Interviewer: A tryptophan sits on a strand of our target, a GCN5-related N-acetyltransferase from Gammaproteobacteria, at the site where a 90-residue minibinder is modelled.

The target sequence: MITKLEHCDAEIADHIFSIFQASYKIEAQLIGAANFPPLSRSAADIAQSGSQFYGFSEHASLAAVIEIVLEDYCLDINSLTVSPDYFRRGIASKLIRYVLVNFEYAQAVVETAVRNHPAIKLYKQQGFVEYKRWTPSHGIEKLAMSLRAAP

The starting binder: NEEIFEALYAQLRARLAAVEAEGHGDDDDNAGDPNSMSRLQRRMFRRLIRLLLEAGVLDEETWRQLFFLVDLFDTEEAMAARVRAAVRAQ

Predicted structure:
């Protein structure tokens, strides 16, 4: 169901890329972004990434991907994408819970567009708290959220 | 101890610059934005304070305080100044 993806394998990177493209196109529409930087990430960029990727699969079909970096006691959630065919099934919540309970960290962090209200609600429900907002040079206002690990 | 701090900081900045030169900007939507510290810059500072802890330059209490501050600073210069001040206070 949830497994680590061997993203350095070109075929697996292509599957991740397909989900990224489908999901980010819808997110770009949701937040009103004409230029949405995550859409520029290639399958080769994914294959060469130093991140860890975990996939939710249903009947051998990859439905969603969470990407993390865990270094120096900080768990960075770098991306979380769900195939549009699998929207609104609680899959994103399951992937978030999986990484929050299966890794040792002092703090988890995530960033998202201010206009991505569904994502913000999802992270708040997991206990994340907003701590910063800014507008990058490309104009899409963003916020950052964090969750401190239980002692 | 300030000498250890400056050497490690210079070393990590050089590694960050090399990574940014090779990267395509796809893992960090703050990449190259002068208005905020990127995820890679924050990772660099978490690495720096962990190395200072391991070297005995920072005690655990000071390391923990700095760890939770890494995400609050908007510029590399401000975060570096705070770490430097903490090293001097040891």
């Amino acid at each position: 169901m949830i497994t680590k993806l061997e993203h350095c394998d070109a075929e697996i990177a292509d599957h991740i890329f397909s989900i990224f493209q489908a999901s980010y196109k819808i997110e770009a529409q949701l937040i009103g972004a004409a230029n949405f930087p995550p859409l520029s990430r290639s399958a080769a960029d994914i294959a060469q990434s130093g991140s860890q990727f975990y996939g939710f699969s249903e009947h051998a079909s990859l439905a969603a991907v969470i990407e993390i970096v865990l270094e120096d006691y900080c768990l960075d959630i770098n991306s979380l994408t769900v195939s549009p065919d699998y929207f609104r099934r609680g899959i994103a919540s399951k992937l978030i819970r999986y990484v929050l309970v299966n890794f040792e960290y002092a703090q988890a962090v995530v960033e998202t567009a201010v206009r991505n209200h569904p994502a913000i609600k999802l992270y708040k429900q997991q206990g994340f708290v907003e701590y910063k907002r800014w507008t990058p040079s490309h104009g899409i206002e963003k916020l950052a959220m964090s969750l401190r690990a239980a002692p | 101890n300030e000498e250890i701090f400056e050497a490690l900081y210079a070393q990590l900045r050089a590694r960050l610059a090399a990574v940014e030169a090779e990267g395509h900007g796809d893992d960090d939507d703050n990449a190259g934005d002068p208005n905020s510290m990127s995820r890679l810059q924050r990772r660099m500072f978490r690495r720096l304070i962990r190395l200072l802890l391991e070297a005995g330059v920072l005690d655990e209490e000071t390391w923990r305080q700095l760890f939770f501050l890494v995400d609050l600073f908007d510029t590399e210069e401000a975060m570096a100044a705070r770490v430097r001040a903490a090293v001097r206070a040891q």

How do the two meet?

Designer: Every structure and outcome here is a computed prediction, with no binding measurements behind it. A binder loop reaches that tryptophan, target Trp134. Binder helix 2 presents arginines to the target's acidic Glu71, Asp72, Asp76 and Glu111, while helix 3 lays aromatic rings around target Tyr73 and Gln107. Each trial mutates the best binder so far, the reference, and is compared with it.

Interviewer: What happens with Arg46Met and Arg47Lys?

Designer: In helix 2, Arg46 rests on target Cys74, and Arg47 forms salt bridges with target Glu71 and Asp72. The pair is predicted to be very harmful. The binder has no reliable placement. Lysine keeps its positive charge, so the cause may be the charge lost at 46, the altered shape at 47, or both.

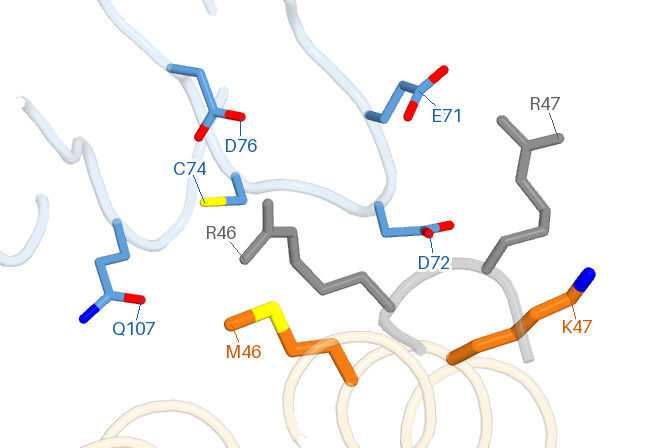
Arg46Met and Arg47Lys near target Glu71, Asp72 and Cys74, with old side chains gray, new ones orange and target residues blue. Dashes in these pictures mark polar contacts in a single prediction; the text counts only contacts that most of the models share.

Interviewer: And Arg46Asp with Phe68Glu?

Designer: Arg46 again starts against target Cys74, while Phe68 in helix 3 lies against target Gln107 and Arg148. This trial is also predicted to be very harmful, leaving no trustworthy pose. Adding carboxylates opposite an acidic surface probably causes repulsion, though losing the ring could matter too.

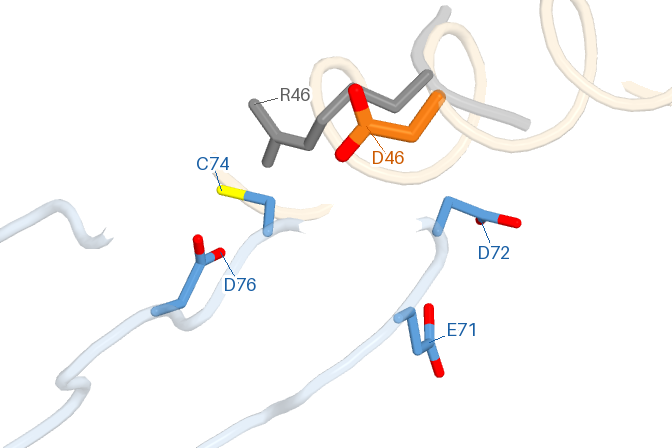
Arg46Asp, with the variant laid onto the reference's pose, near target Glu71, Asp72, Cys74 and Asp76.

Interviewer: What about Arg43Tyr alone?

Designer: Arg43, in helix 2, makes a salt bridge with target Asp76 and a hydrogen bond to target Asn78. Tyrosine is predicted to be very harmful. No dependable complex emerges, which suggests that a rigid, neutral ring cannot replace a flexible, positive side chain among these acids.

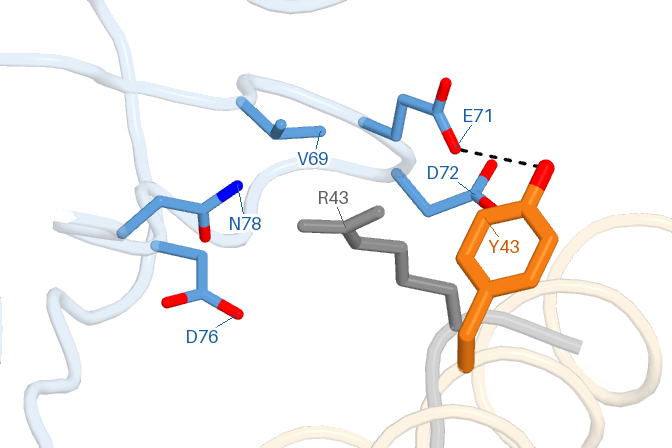
Arg43Tyr beside target Val69, Glu71, Asp76 and Asn78.

Interviewer: How does Asp26His fare?

Designer: Asp26, in the binder loop, pairs with target Arg41 but also lies near the like-charged target Asp45. The mutation is predicted to be harmless, with no gain, so the reference stays. Histidine finds no lasting contact; perhaps losing an attraction and a repulsion roughly cancels out.

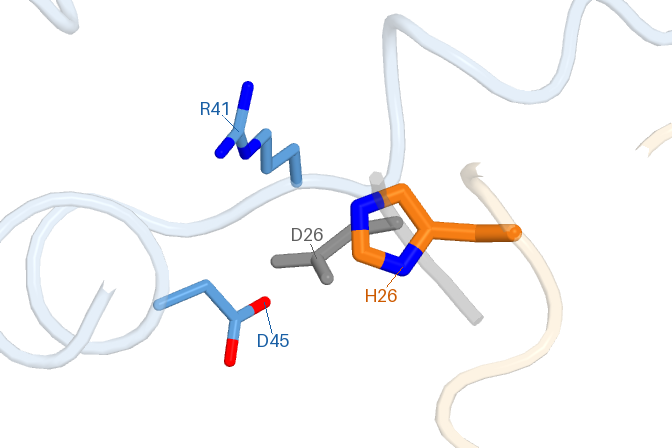
Asp26His with target Arg41 and Asp45.

Interviewer: What of Asn30Leu with Phe68Tyr?

Designer: The loop's Asn30 lies against target Trp134 and hydrogen-bonds to it, and Phe68 touches target Gln107 and Arg148. Together the mutations are predicted to be harmful. Tyr68 keeps those neighbours and adds a hydrogen bond to the backbone of target Ala106, but Leu30 has no stable partner. The pose shifts, and binder Arg47 loses its bridge to target Glu71. The lost tryptophan contact may be responsible, but neither mutation is isolated.

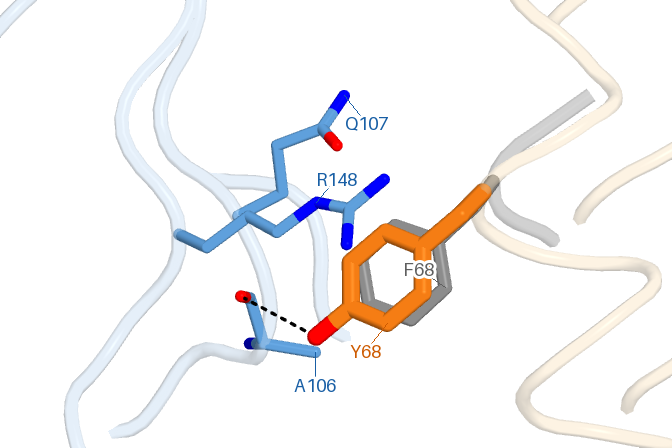
Phe68Tyr beside target Ala106, Gln107 and Arg148.

Interviewer: And Ser36His with Arg39Lys?

Designer: Ser36, in the loop, only grazes target Lys132 and Trp134, while Arg39 in helix 2 forms a salt bridge with target Glu111. The combination is predicted to be very helpful and becomes the reference. His36 settles against target Trp134, and Lys39 just brushes target Asn78 and Glu111. Binder Asp29 also gains contact with target Pro136 and His138, hydrogen-bonding to the latter. A better-seated loop plausibly outweighs the lost bridge, though the credit belongs to the pair.

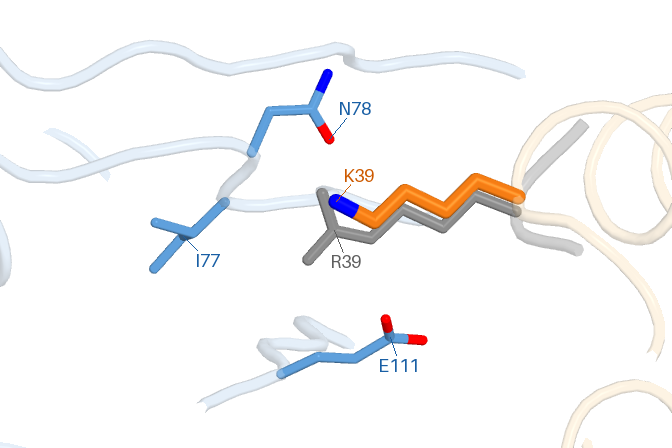
Arg39Lys near target Ile77, Asn78 and Glu111.

Interviewer: What do Gly25Pro and Asn30Phe do?

Designer: The backbone of Gly25 hydrogen-bonds to target Arg41, and Asn30 still holds target Trp134. These loop mutations are predicted to be very harmful. Neither new residue keeps a steady contact. Proline may forbid a backbone shape that glycine allows, and phenylalanine, like leucine, lacks asparagine's hydrogen-bonding amide.

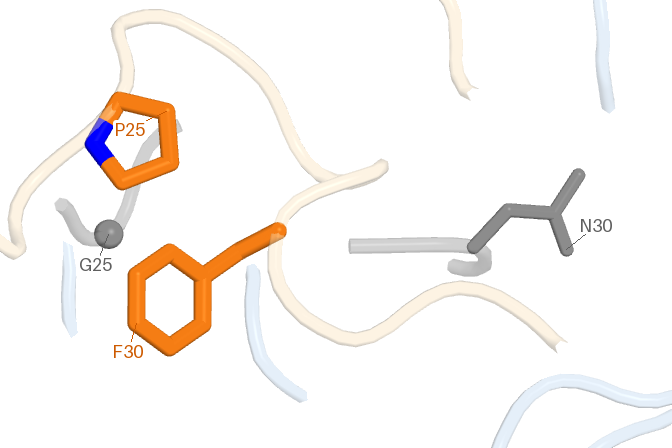
Gly25Pro and Asn30Phe, with the old binder laid onto the new pose and no target residue close enough to draw.

Interviewer: How about Asp71Pro?

Designer: Binder Asp71, in helix 3, hydrogen-bonds to target Gln107 and touches target Tyr131. Proline is predicted to be helpful, and it is carried forward. It stays against target Tyr131, now joined by binder Leu72. Meanwhile binder Arg43 trades target Asp76 and Asn78 for a salt bridge with target Glu71. A nonpolar ring probably suits the tyrosine better than a carboxylate does.

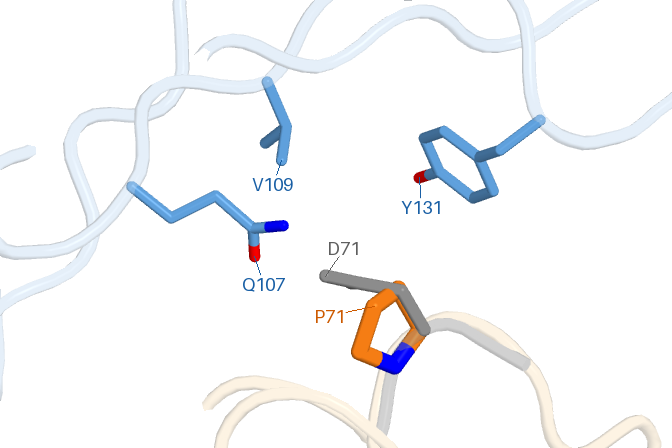
Asp71Pro with target Gln107, Val109 and Tyr131.

Interviewer: And Asp26Glu with Arg50Val?

Designer: Asp26 now pairs with target Arg41 and hydrogen-bonds to target Ser49. Arg50, in helix 2, lies over target Asp72 and Tyr73, forming a salt bridge with the aspartate. This pair is predicted to be helpful and gives the new reference. Glu26 hydrogen-bonds to target Ser51 and Asn78, though still near the like-charged target Glu67, and Val50 keeps both neighbours without the bridge. Binder Gly23 gains a backbone hydrogen bond to target Gln48, and binder Asp29 meets target Lys142. Binder Arg43 returns to target Asp76, as both it and Arg47 release target Glu71. Glutamate's extra reach may help, but its effect cannot be separated from valine's.

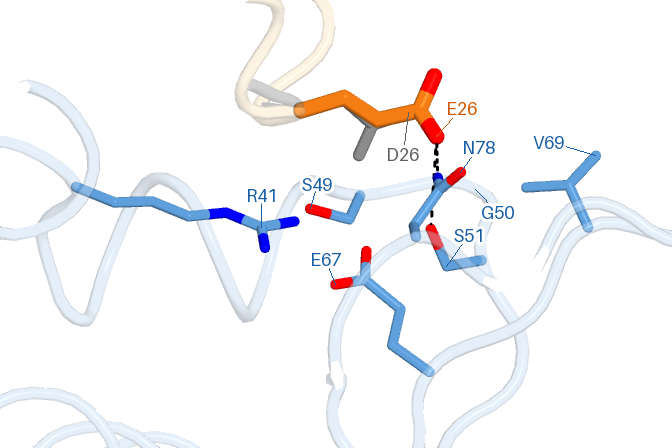
Asp26Glu among target Arg41, Ser49, Ser51, Glu67 and Asn78.

Interviewer: What comes of Glu22Gln with Phe73Val?

Designer: Glu22, in helix 1, skims target Gln48, and binder Phe73, in the loop after helix 3, skims target Lys132. The changes are predicted to be harmless, and the reference stands. Both replacements remain just as peripheral, which probably explains the indifference.

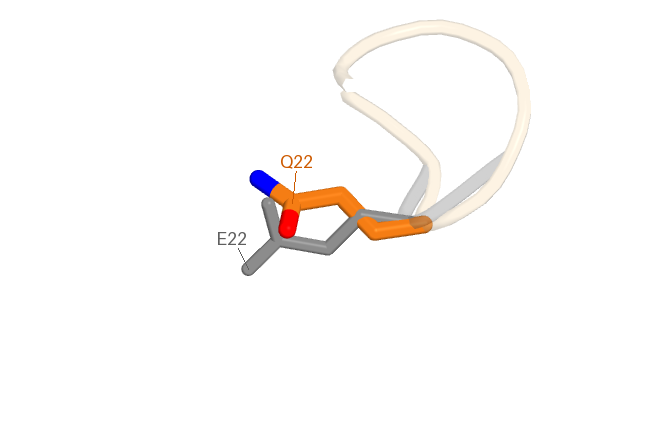
Glu22Gln, with no target residue near enough to be drawn.

Interviewer: And His24Tyr?

Designer: His24, in the loop, makes only glancing contact with target Gln48, Ser49 and Gly50. Tyrosine is predicted to be harmless but is not kept. It touches the same residues as lightly, so neither ring seems to contribute much.

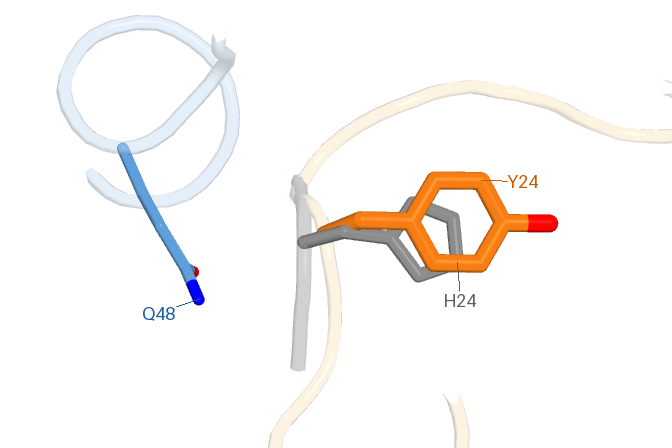
His24Tyr near target Gln48.

Interviewer: What about Lys39Gln?

Designer: Lys39 only brushes target Asn78 and Glu111. Replacing it is predicted to be harmful. Glutamine brushes the same residues, and binder Arg43 gains a bridge to target Glu71, but binder Gly23, Gly25 and Asp27 lose their contacts with target Gln48, Arg41 and Pro38, respectively. A positive charge near target Glu111 may matter even without a close salt bridge.

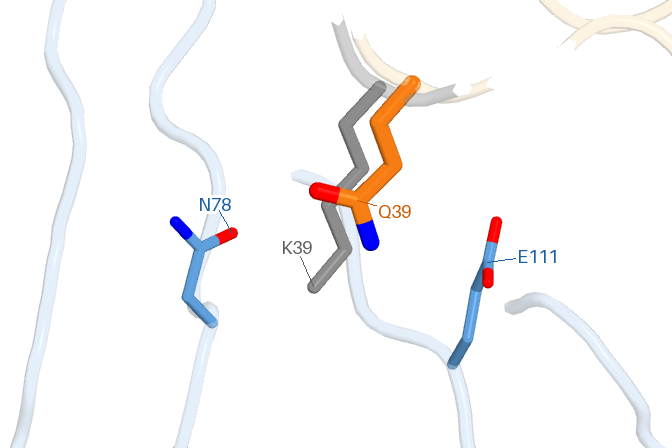
Lys39Gln beside target Asn78 and Glu111.

Interviewer: How do Pro71Tyr and Phe73Tyr fare?

Designer: Pro71 rests on target Tyr131, and Phe73 grazes target Lys132. The trial is predicted to be harmful. Yet binder Tyr71 hydrogen-bonds to target Asp76 and touches target Val109 and Tyr131, binder Tyr73 makes a backbone hydrogen bond to target Lys132, and binder Asp33 meets target Ser137. These added contacts do not explain the result.

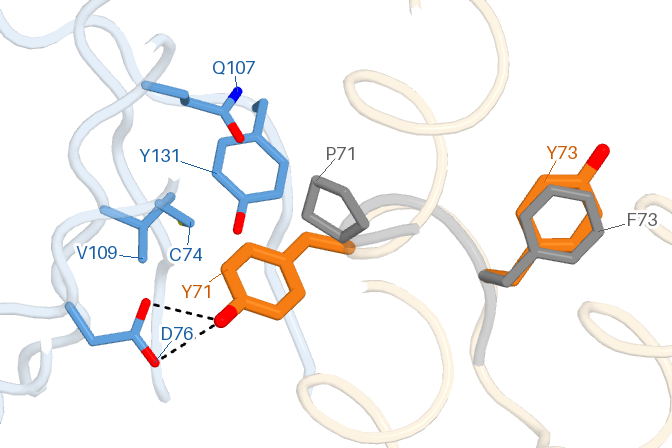
Pro71Tyr and Phe73Tyr with target Asp76, Val109 and Tyr131.

Interviewer: And Phe67Asn with Phe68Ile?

Designer: Phe67, in helix 3, nestles among target Tyr73, Cys74, Ala106 and Gln107, while Phe68 covers target Gln107 and Arg148. This exchange is predicted to be very harmful. Asn67 scarcely reaches target Gln107, and Ile68 has no consistent partner. The smaller side chains apparently cannot cover the surface that the rings did.

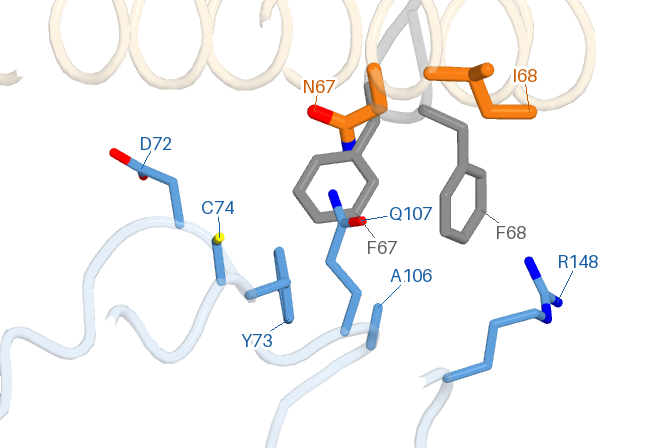
Phe67Asn and Phe68Ile near target Tyr73, Cys74, Ala106, Gln107 and Arg148.

Interviewer: What of Lys39Arg with Phe67Val?

Designer: Lys39 sits loosely by target Asn78 and Glu111, and Phe67 fills the patch around target Tyr73 and Ala106. The mutations are predicted to be very harmful. Arg39 regains its bridge to target Glu111 and bonds to the backbone of target Asn78, which loses its hydrogen bond with binder Arg43. Val67 makes only a backbone hydrogen bond to target Gln107. Lost aromatic packing is a likely cause, although this trial also undoes part of an earlier helpful pair.

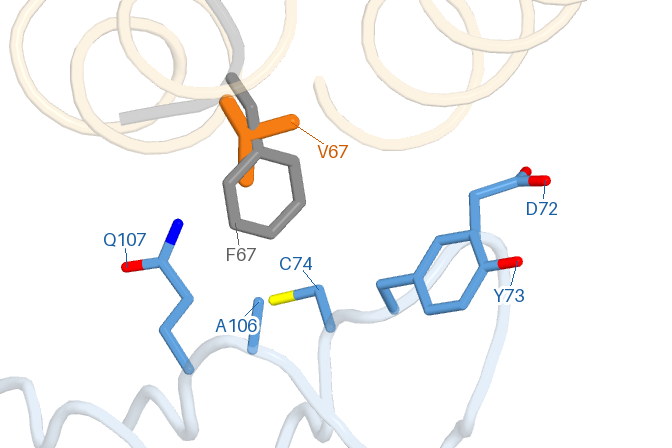
Phe67Val beside target Tyr73, Cys74, Ala106 and Gln107.

Interviewer: And Arg43Tyr with Asp74Gln?

Designer: Arg43 lies on target Val69, bridges to target Asp76 and hydrogen-bonds to target Asn78. Binder Asp74, in the loop after helix 3, pairs with target Lys132. This combination is predicted to be very harmful. Tyr43 keeps the same neighbours, with hydrogen bonds but no salt bridge, and Gln74 loses hold. Binder Arg42 ends up near the like-charged target Lys132, and binder Gly23 releases target Gln48. As with Arg43Tyr alone, the missing charge probably matters.

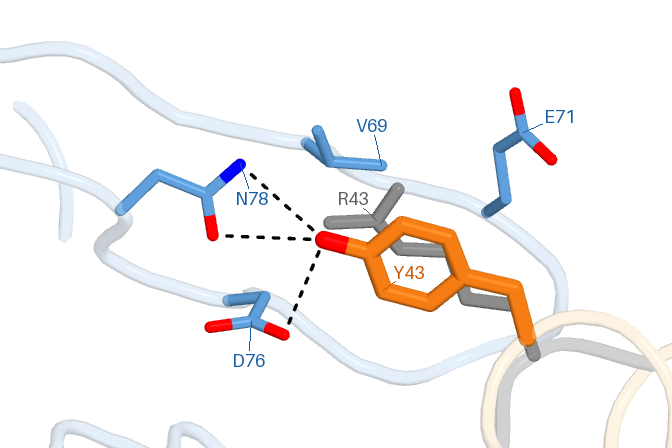
Arg43Tyr among target Val69, Glu71, Asp76 and Asn78.

Interviewer: What happens with Glu26Ser and Arg43Asn?

Designer: Glu26 hydrogen-bonds to target Ser51 and Asn78, and Arg43 engages target Val69, Asp76 and Asn78. The pair is predicted to be harmful. Ser26 has no lasting contact, Asn43 merely skims target Glu71 and Asp72, and the binder loop loses contacts with target Pro38, Arg41 and Gln48. Both replacements seem too short to reach the former partners.

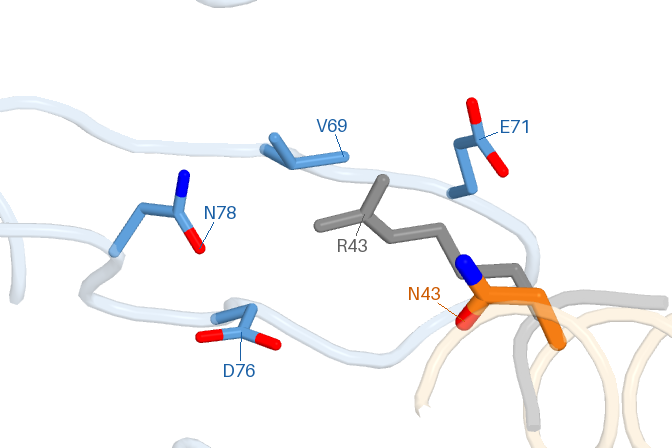
Arg43Asn with target Val69, Glu71, Asp76 and Asn78.

Interviewer: Which variant ranks best overall?

Designer: The one carrying Asp26Glu, Ser36His, Arg39Lys, Arg50Val and Asp71Pro. It is predicted to be far better than the start, with a confidently modelled interface.

Its sequence: NEEIFEALYAQLRARLAAVEAEGHGEDDDNAGDPNHMSKLQRRMFRRLIVLLLEAGVLDEETWRQLFFLVPLFDTEEAMAARVRAAVRAQ

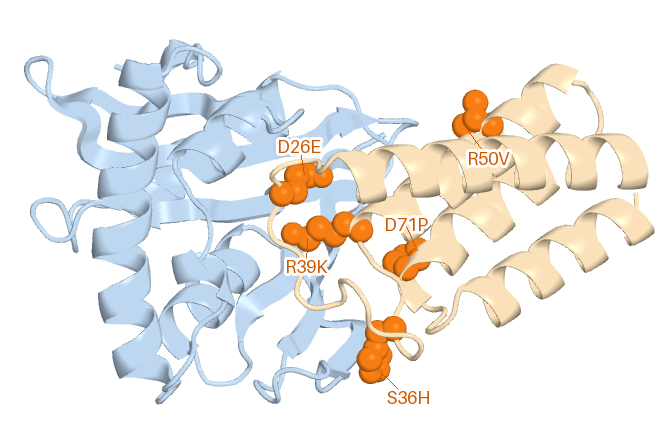
The whole final complex, with the target pale blue, the binder pale orange and side chains that differ from the start as orange spheres.

Interviewer: So what does this target want from a binder?

Designer: The predictions favor a positive helix 2 facing the acidic strands: Arg42 for target Glu111, Arg43 for target Asp76, Arg47 for target Asp72, Arg46 over target Cys74, and lysine at 39. Valine suffices at 50. On helix 3, they favor aromatic Trp63, Phe67 and Phe68 across target Tyr73, Gln107 and their neighbours, then nonpolar Pro71 and Leu72 against target Tyr131, followed by Asp74 for target Lys132.

In the long loop, they favor glycine at 25, glutamate at 26, Asp29 by target His138 and Lys142, and Asn30 and His36 against target Trp134. Binder positions 22, 24 and 73 look more tolerant.

They disfavor removing positive charge at binder positions 39, 43 or 46, shrinking the rings at 67 and 68, and putting hydrophobic residues at 30. Several of these preferences rest on paired mutations, so the clearest are the isolated ones: arginine over tyrosine at 43, lysine over glutamine at 39, and proline over aspartate at 71.